# Designing a nanobody against odorant binding protein OBP17

The surface this nanobody covers on OBP17, an odorant binding protein from Cecidomyiini gall midges, is a patchwork of helices and loops. It includes the end of the target's chain and mixes hydrophobic side chains with polar and charged ones.

Target sequence: MNGMKGLLIFAVLLNCFNGIYSSLSVEELTQMMTSFRVQCQAQTGASDDLIDGINVGQFPRDQNLMCYINCLLTMMRMIRKGKFNSELAVKNINMFLPEFMREEWLRGVAACKDHGEDIVDQCERIYSKIECFSRNNEHFIFP

Starting nanobody: DVQLQASGGGSVQAGGSLRLSCVASQNLLSIFRMGWYRQVPGSQRERVALIHKSATDYAGSVEGRFTISRDNAKNSIYLQMNNLKPEDSAVYYCRALYNGLYWGQGTQVTVSS

Predicted complex (target, then binder):
Amino acid sequence: MNGMKGLLIFAVLLNCFNGIYSSLSVEELTQMMTSFRVQCQAQTGASDDLIDGINVGQFPRDQNLMCYINCLLTMMRMIRKGKFNSELAVKNINMFLPEFMREEWLRGVAACKDHGEDIVDQCERIYSKIECFSRNNEHFIFP
Amino acid sequence: DVQLQASGGGSVQAGGSLRLSCVASQNLLSIFRMGWYRQVPGSQRERVALIHKSATDYAGSVEGRFTISRDNAKNSIYLQMNNLKPEDSAVYYCRALYNGLYWGQGTQVTVSS
């Protein structure tokens, strides 16, 4: 069932909302965050302590944690061809993120979209960008 | 719809202790970052301490003296403030991610020499 929750959320993001735009409730966001965390922890082995530390501004250079963040962005459809896609991120923020969070998240994307582009490793590149994003967003939260 | 109520402020002499409390109206805050902030009149609010689940982080000026903690059963976070200094005098606010533009009323802490 947990794998089906990820697929179900993906399907809802793709097709059910194309003609009708509505933000997620706090409860729906929480459910989606929990589902993504379960799946990405299983794929990468990132520890609970390291993941929770991101939300208080701690960004150690742990490979499992970095690839966990890359997994999350992939599930949120913000990566295309191995690279962060700011246009997809802006679209998803405007479509699904609760309204009170949008302005700061959009500003963070604009500030950080080109950050770390010379980093070769995809997990490190995405992680560096998310660290930049965390410094530019007071409503920062990552599952 | 999350309401946050900060309390526990007061007057104390330098070297003293105070414990601040912040009660949330809903337990969904166990998933979101919470924190304590403070403001001296005429200055910007500064971040004092953050908590997310078991992870914590502190401003350098209070590290070792202040401890943030959480009680999920009471939907509350706390700030234990030890070895207080006059420069700790400020209005203290609690905040959660969901409580975006609303800061609410803070609690005054006054530390005299």

Residues are numbered sequentially along each chain, with no antibody scheme. At the start, the binder's first recognition loop, CDR1, touches target Val26, Thr30, Glu138 and Ile141. CDR2 lies along the target from Asp52 to Gln58, and CDR3 reaches the area around target Phe100 and His139.

All structures here, and all gains, losses and neutral effects, are computed rather than measured. Each trial alters the parent sequence, meaning the best design so far, and is compared with it.

Trial 1. With H52Q in CDR2, predicted binding is improved. The histidine rests against target Asp52 and Asn55 and hydrogen bonds to the latter, while glutamine keeps only the packing with Asn55. Binder Arg33 also shifts its hydrogen bond from the backbone of target Glu138 to that of Phe140. These contacts do not readily explain the gain. H52Q enters the parent sequence.

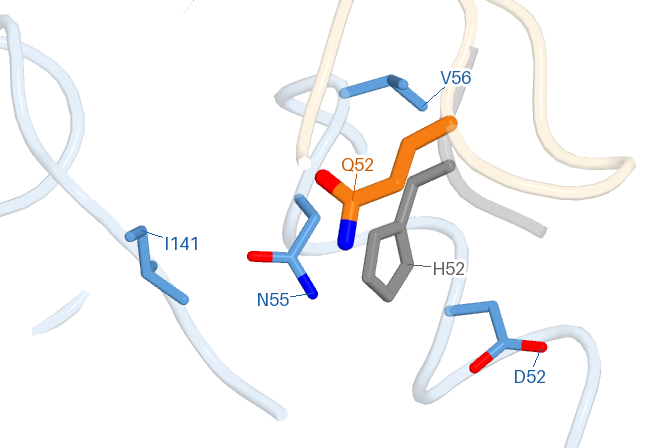
H52Q beside target Asp52, Asn55, Val56 and Ile141, with the old side chain gray, the new one orange and target residues blue. Only one of the repeated predictions is pictured each time, with dashes for its possible hydrogen bonds; the text follows the consensus of the predictions, so the two can differ.

Trial 2. I51V in CDR2 and Y98W in CDR3 are together predicted to be very damaging. In the parent sequence, Ile51 only grazes target Val56, and Tyr98 only grazes target Phe100. The variant cannot be placed reliably on the target, so the cause is unclear, and both changes are dropped.

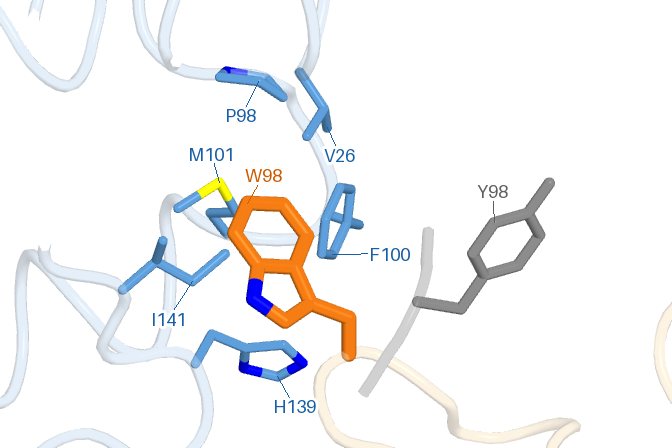
Y98W, with the variant overlaid on the parent's pose, near target Val26, Phe100, His139 and Ile141.

Trial 3. The I51F variant is predicted to bind more weakly. Phenylalanine, like isoleucine, makes only marginal contact with target Val56. This position usually faces a nanobody's core, so the larger ring may disturb the support for CDR2. Ile51 stays.

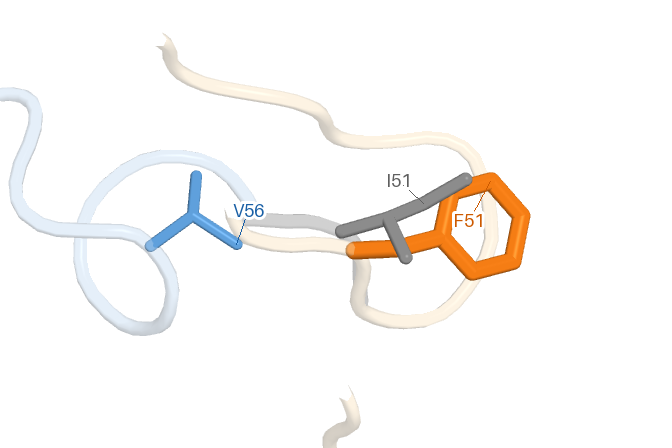
I51F next to target Val56.

Trial 4. Combining L50Y and D57L in CDR2 greatly reduces predicted binding. Binder Leu50 and Asp57 both lie against target Val56, and Asp57 also hydrogen bonds to target Gln58. The variant has no dependable pose and is discarded. Added bulk at 50 or a lost polar group at 57 could be responsible.

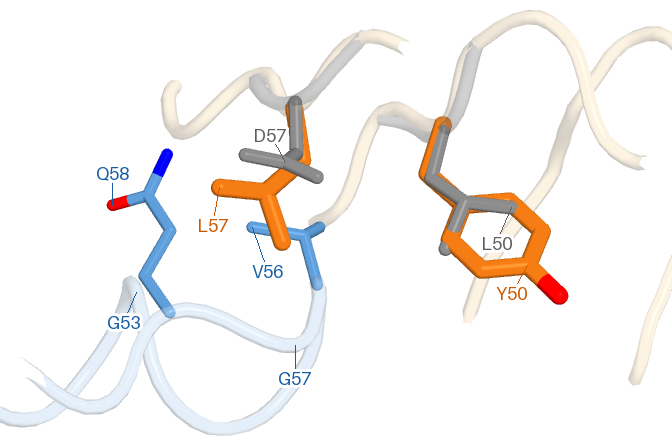
L50Y and D57L, with the variant overlaid on the parent's pose, beside target Gly53, Val56, Gly57 and Gln58.

Trial 5. G100A in CDR3 is predicted to be highly damaging. Binder Gly100 hardly meets target Phe100, yet adding a methyl group leaves the complex without a reliable arrangement. Glycine can adopt backbone angles that other residues resist, and the loop may depend on that freedom. Gly100 is retained.

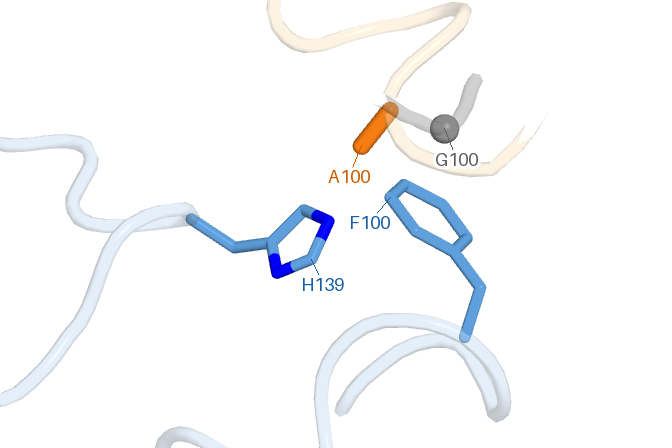
G100A near target Phe100 and His139.

Trial 6. Predicted binding is reduced by D57M. Methionine preserves the contact with target Val56 but gives up the hydrogen bond to Gln58, suggesting that packing alone is not enough here. Although binder Phe32 gains contact with target Thr30, the change is not kept.

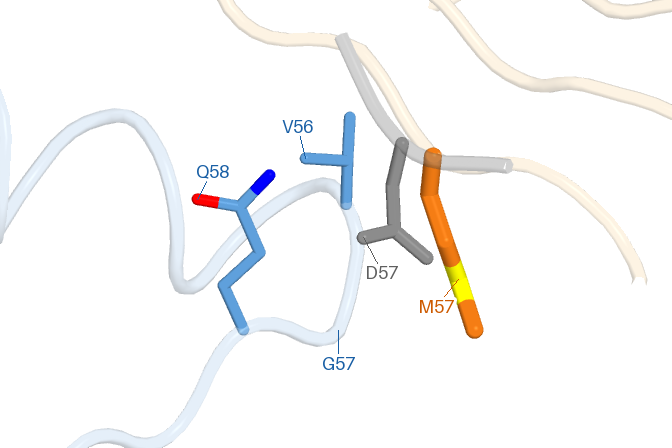
D57M beside target Val56, Gly57 and Gln58.

Trial 7. With Q52T and D57V, the nanobody is predicted to bind more weakly. The shorter threonine only brushes target Asn55, where glutamine sits snugly, and valine touches target Val56 without bonding to Gln58. Either loss could outweigh the new contact between binder Ser54 and target Asp52. The parent sequence stands.

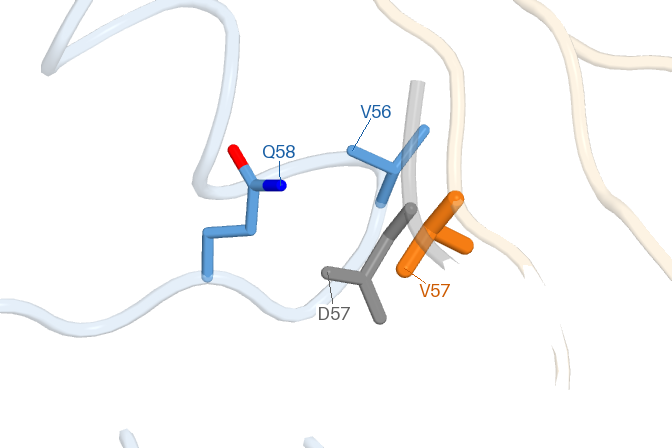
D57V beside target Val56 and Gln58.

Trial 8. F32Y in CDR1 and D57N in CDR2 are together predicted to be advantageous. Where Phe32 contacts only target Ile141, tyrosine also reaches Thr30, Asn55 and Pro143 and hydrogen bonds to Asn55. Binder Asn57 trades the hydrogen bond with target Gln58 for bonds to the backbone of Val56 and Gly57, while packing against Val56 and Gln58. Both new side chains can donate hydrogen bonds that the old ones cannot, a plausible benefit, though their contributions cannot be separated. Binder Arg33 and Tyr37 also gain contacts with target Glu138. Both changes join the parent sequence.

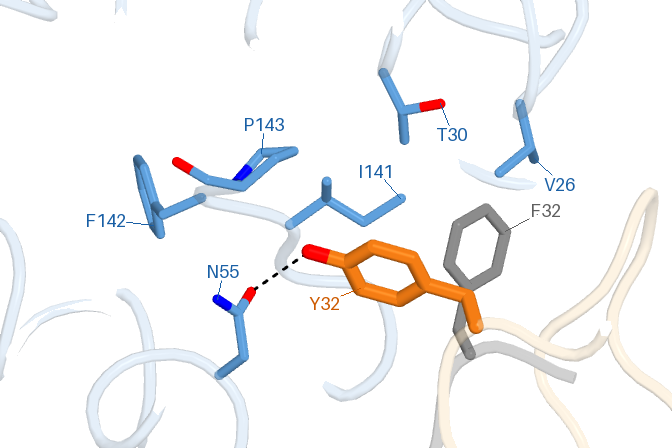
F32Y among target Val26, Thr30, Asn55, Ile141 and Pro143.

Trial 9. Y32T reduces predicted binding. Threonine touches only target Val26, losing the tyrosine's broad packing and its hydrogen bond to Asn55. Binder Tyr37 and Arg95 also lose contacts with target Glu138. A hydroxyl on so short a side chain apparently cannot do the same job, and Tyr32 remains.

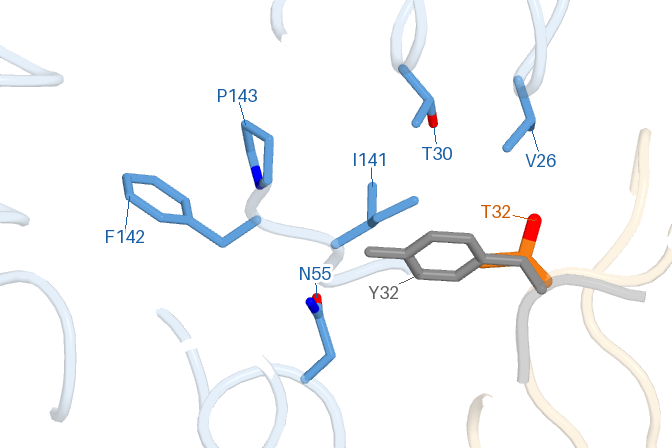
Y32T among target Val26, Thr30, Asn55, Ile141 and Pro143.

Trial 10. A variant carrying Y98R and G100R in CDR3 is predicted to bind more weakly. Position 98 skims target Val26 before and after, while Arg100 gains packing against target Phe100. Elsewhere, binder Arg33, Asn57 and Arg95 lose contacts, which may outweigh that local gain. Neither arginine is carried forward.

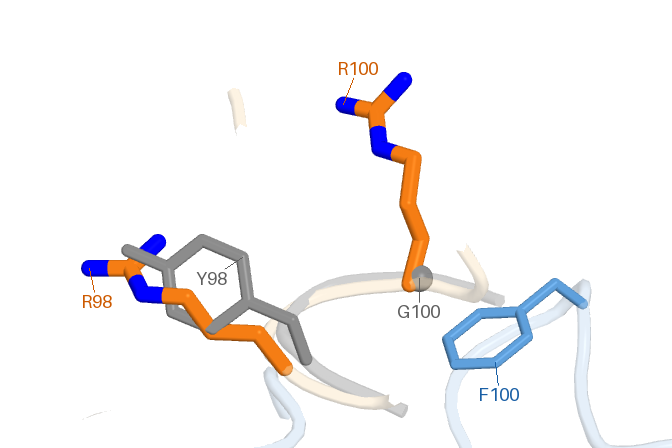
Y98R and G100R with target Phe100.

Trial 11. L97F together with G100Y sharply reduces predicted binding. Binder Leu97 nestles against target Phe100 and Ile141, whereas phenylalanine scarcely reaches Ile141. Tyr100 replaces the glycine's faint contact with no lasting one. The rings may fit this loop poorly, though either could be the cause, and both are dropped.

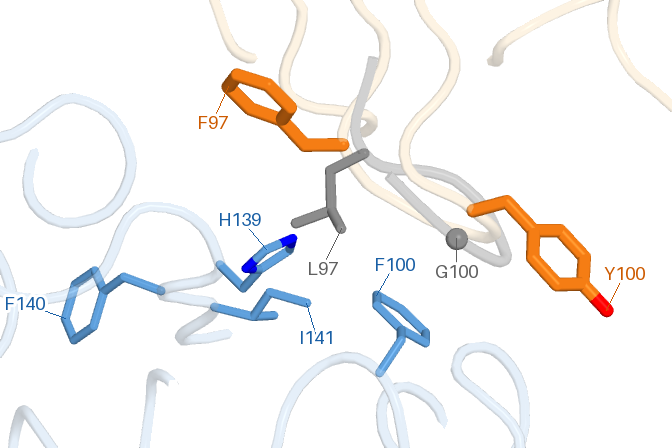
L97F and G100Y near target Phe100, His139, Phe140 and Ile141.

Trial 12. N57M is predicted to be severely damaging. Methionine still lies against target Val56, but the hydrogen bonds to the Val56 and Gly57 backbone disappear, as do contacts from binder Arg33 and Tyr37 to target Glu138. As in trial 6, this target loop seems to prefer a polar partner. Asn57 is kept.

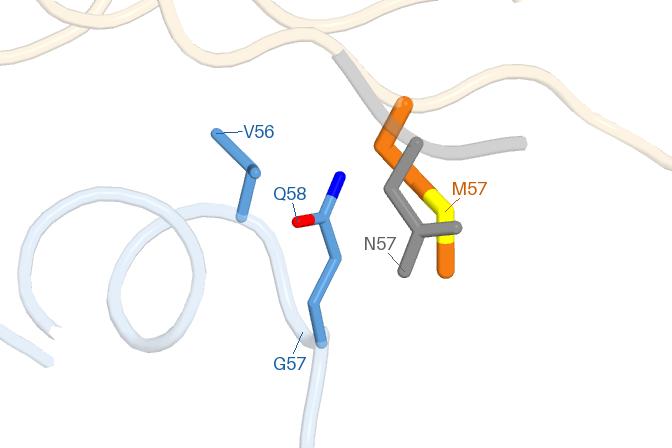
N57M beside target Val56, Gly57 and Gln58.

Trial 13. With N99D in CDR3, predicted binding is essentially unchanged. Asparagine lightly touches target Val26 and Phe100, and aspartate lightly touches only Phe100. The new charge is probably tolerated because the position is peripheral. The parent sequence keeps Asn99.

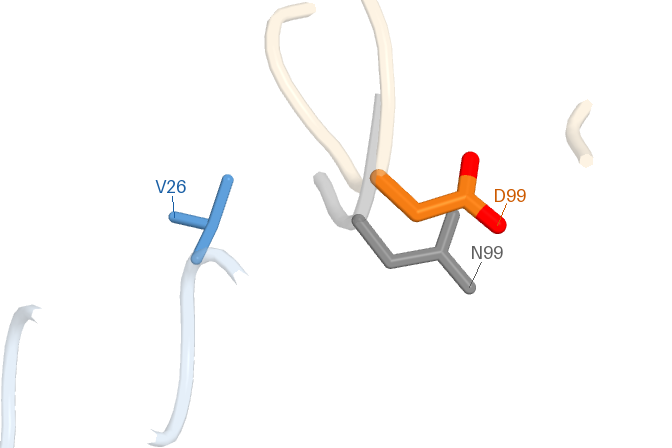
N99D near target Val26.

Trial 14. The L50Q variant is predicted to bind much more weakly. Glutamine still meets target Val56, but its amide is probably a poorer match than leucine for that hydrophobic side chain. Hydrogen bonds from binder Tyr32 to target Asn55 and from binder Arg33 to target Glu138 are also lost. Leu50 stays.

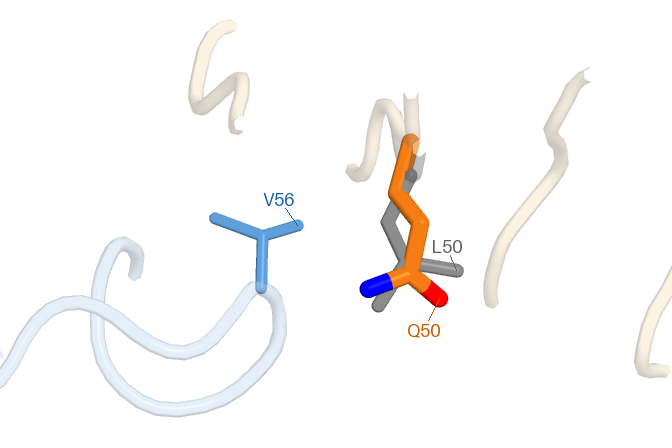
L50Q next to target Val56.

Trial 15. Q52H restores the starting histidine, and predicted binding is greatly improved. The ring lies against both target Asp52 and Asn55, where glutamine meets only Asn55. Binder Tyr32 exchanges target Thr30 for Val26, while binder Arg33 and Tyr37 give up some contact. Since trial 1 favors the opposite swap, the preference here appears to depend on the surroundings, which now include Tyr32 and Asn57. His52 returns to the parent sequence.

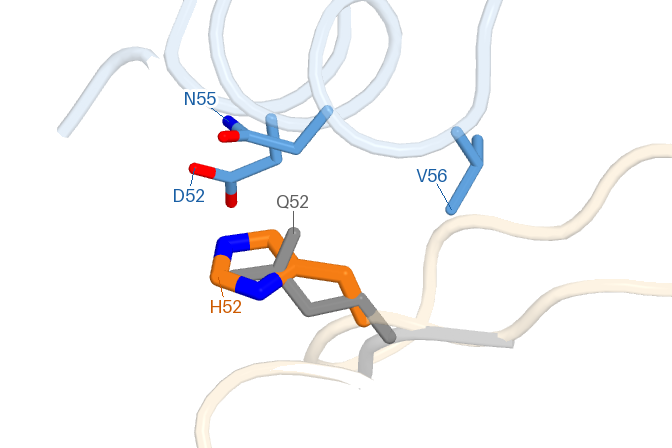
Q52H beside target Asp52, Asn55 and Val56.

Trial 16. Predicted binding is reduced with L97Y. Tyrosine keeps the leucine's contact with target Phe100, adds His139 and Ile141, and hydrogen bonds to His139. However, binder Tyr32 loses target Val26, and binder Arg33 loses its bond to the Glu138 backbone. The larger ring may gain its contacts at its neighbors' expense, and Leu97 is retained.

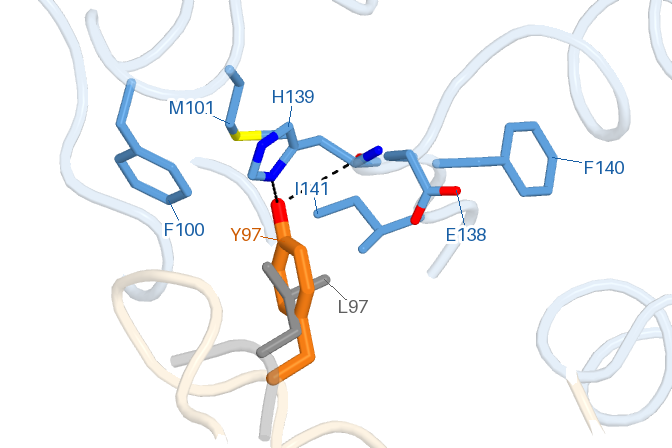
L97Y among target Phe100, Glu138, His139 and Ile141.

Trial 17. G100Y on its own is predicted to be very damaging. The glycine's slight contact with target Phe100 goes, and tyrosine finds no stable partner. Over in CDR1, Tyr32 loses its hold on target Asn55 and Pro143, suggesting that the change alters how the whole nanobody sits. It is discarded.

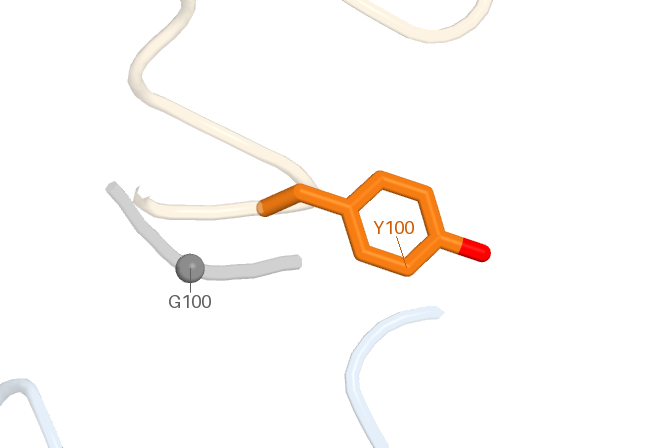
G100Y, with the parent overlaid on the variant's pose and no target residue close enough to draw.

Trial 18. With Y32E, the nanobody is predicted to bind far more weakly. Glutamate keeps contact with target Ile141 but loses Val26, Pro143 and Asn55, including the hydrogen bond. A carboxylate probably suits this largely hydrophobic spot poorly. Despite added packing from binder Lys53 and Leu97, the change is not kept.

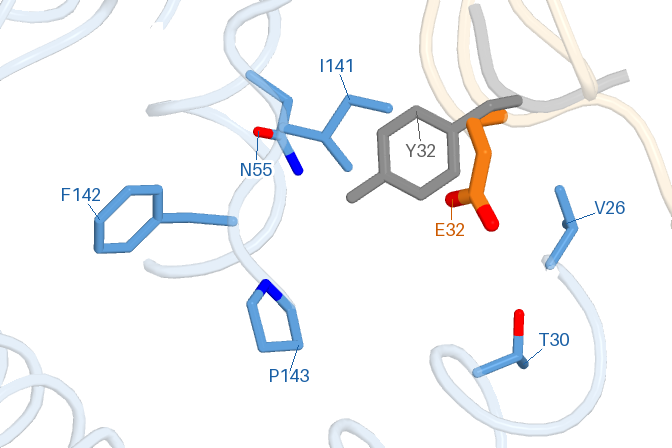
Y32E among target Val26, Thr30, Asn55, Ile141 and Pro143.

The best design overall comes from trial 15. It differs from the start only by F32Y and D57N, has a confidently modelled interface, and is predicted to bind much more tightly.

Final nanobody: DVQLQASGGGSVQAGGSLRLSCVASQNLLSIYRMGWYRQVPGSQRERVALIHKSATNYAGSVEGRFTISRDNAKNSIYLQMNNLKPEDSAVYYCRALYNGLYWGQGTQVTVSS

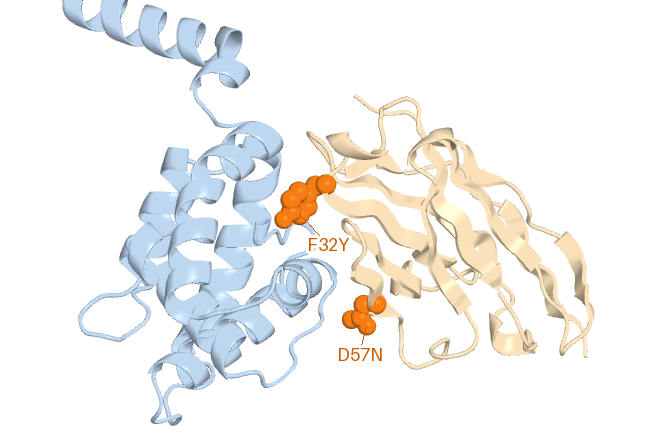
The final complex, with the target pale blue, the binder pale orange and the F32Y and D57N side chains as orange spheres.

Against this surface, the predictions favor an interface carried mainly by CDR1 and CDR2. At binder position 32 they favor tyrosine, which spans target Val26, Ile141 and Pro143 and hydrogen bonds to Asn55. Around target Val56, they favor hydrophobic leucine at 50 and asparagine at 57, where it can bond to the target backbone. With those in place, histidine is preferred to glutamine at 52.

Positive residues, untested in these trials, complete the modelled interface. Binder Arg33 bonds to the backbone of target Asn55, Glu138 and Phe140, and binder Arg47 and Arg95 form salt bridges with target Glu138. Binder Lys53 pairs with target Asp52, though it also lies near the like charge of target Arg37.

In CDR3, the predictions favor leucine at 97 against target Phe100 and glycine at binder position 100. They argue against replacing that glycine, putting aromatic rings at 51 or 97, using a small or acidic residue at 32, making 50 polar or making 57 hydrophobic.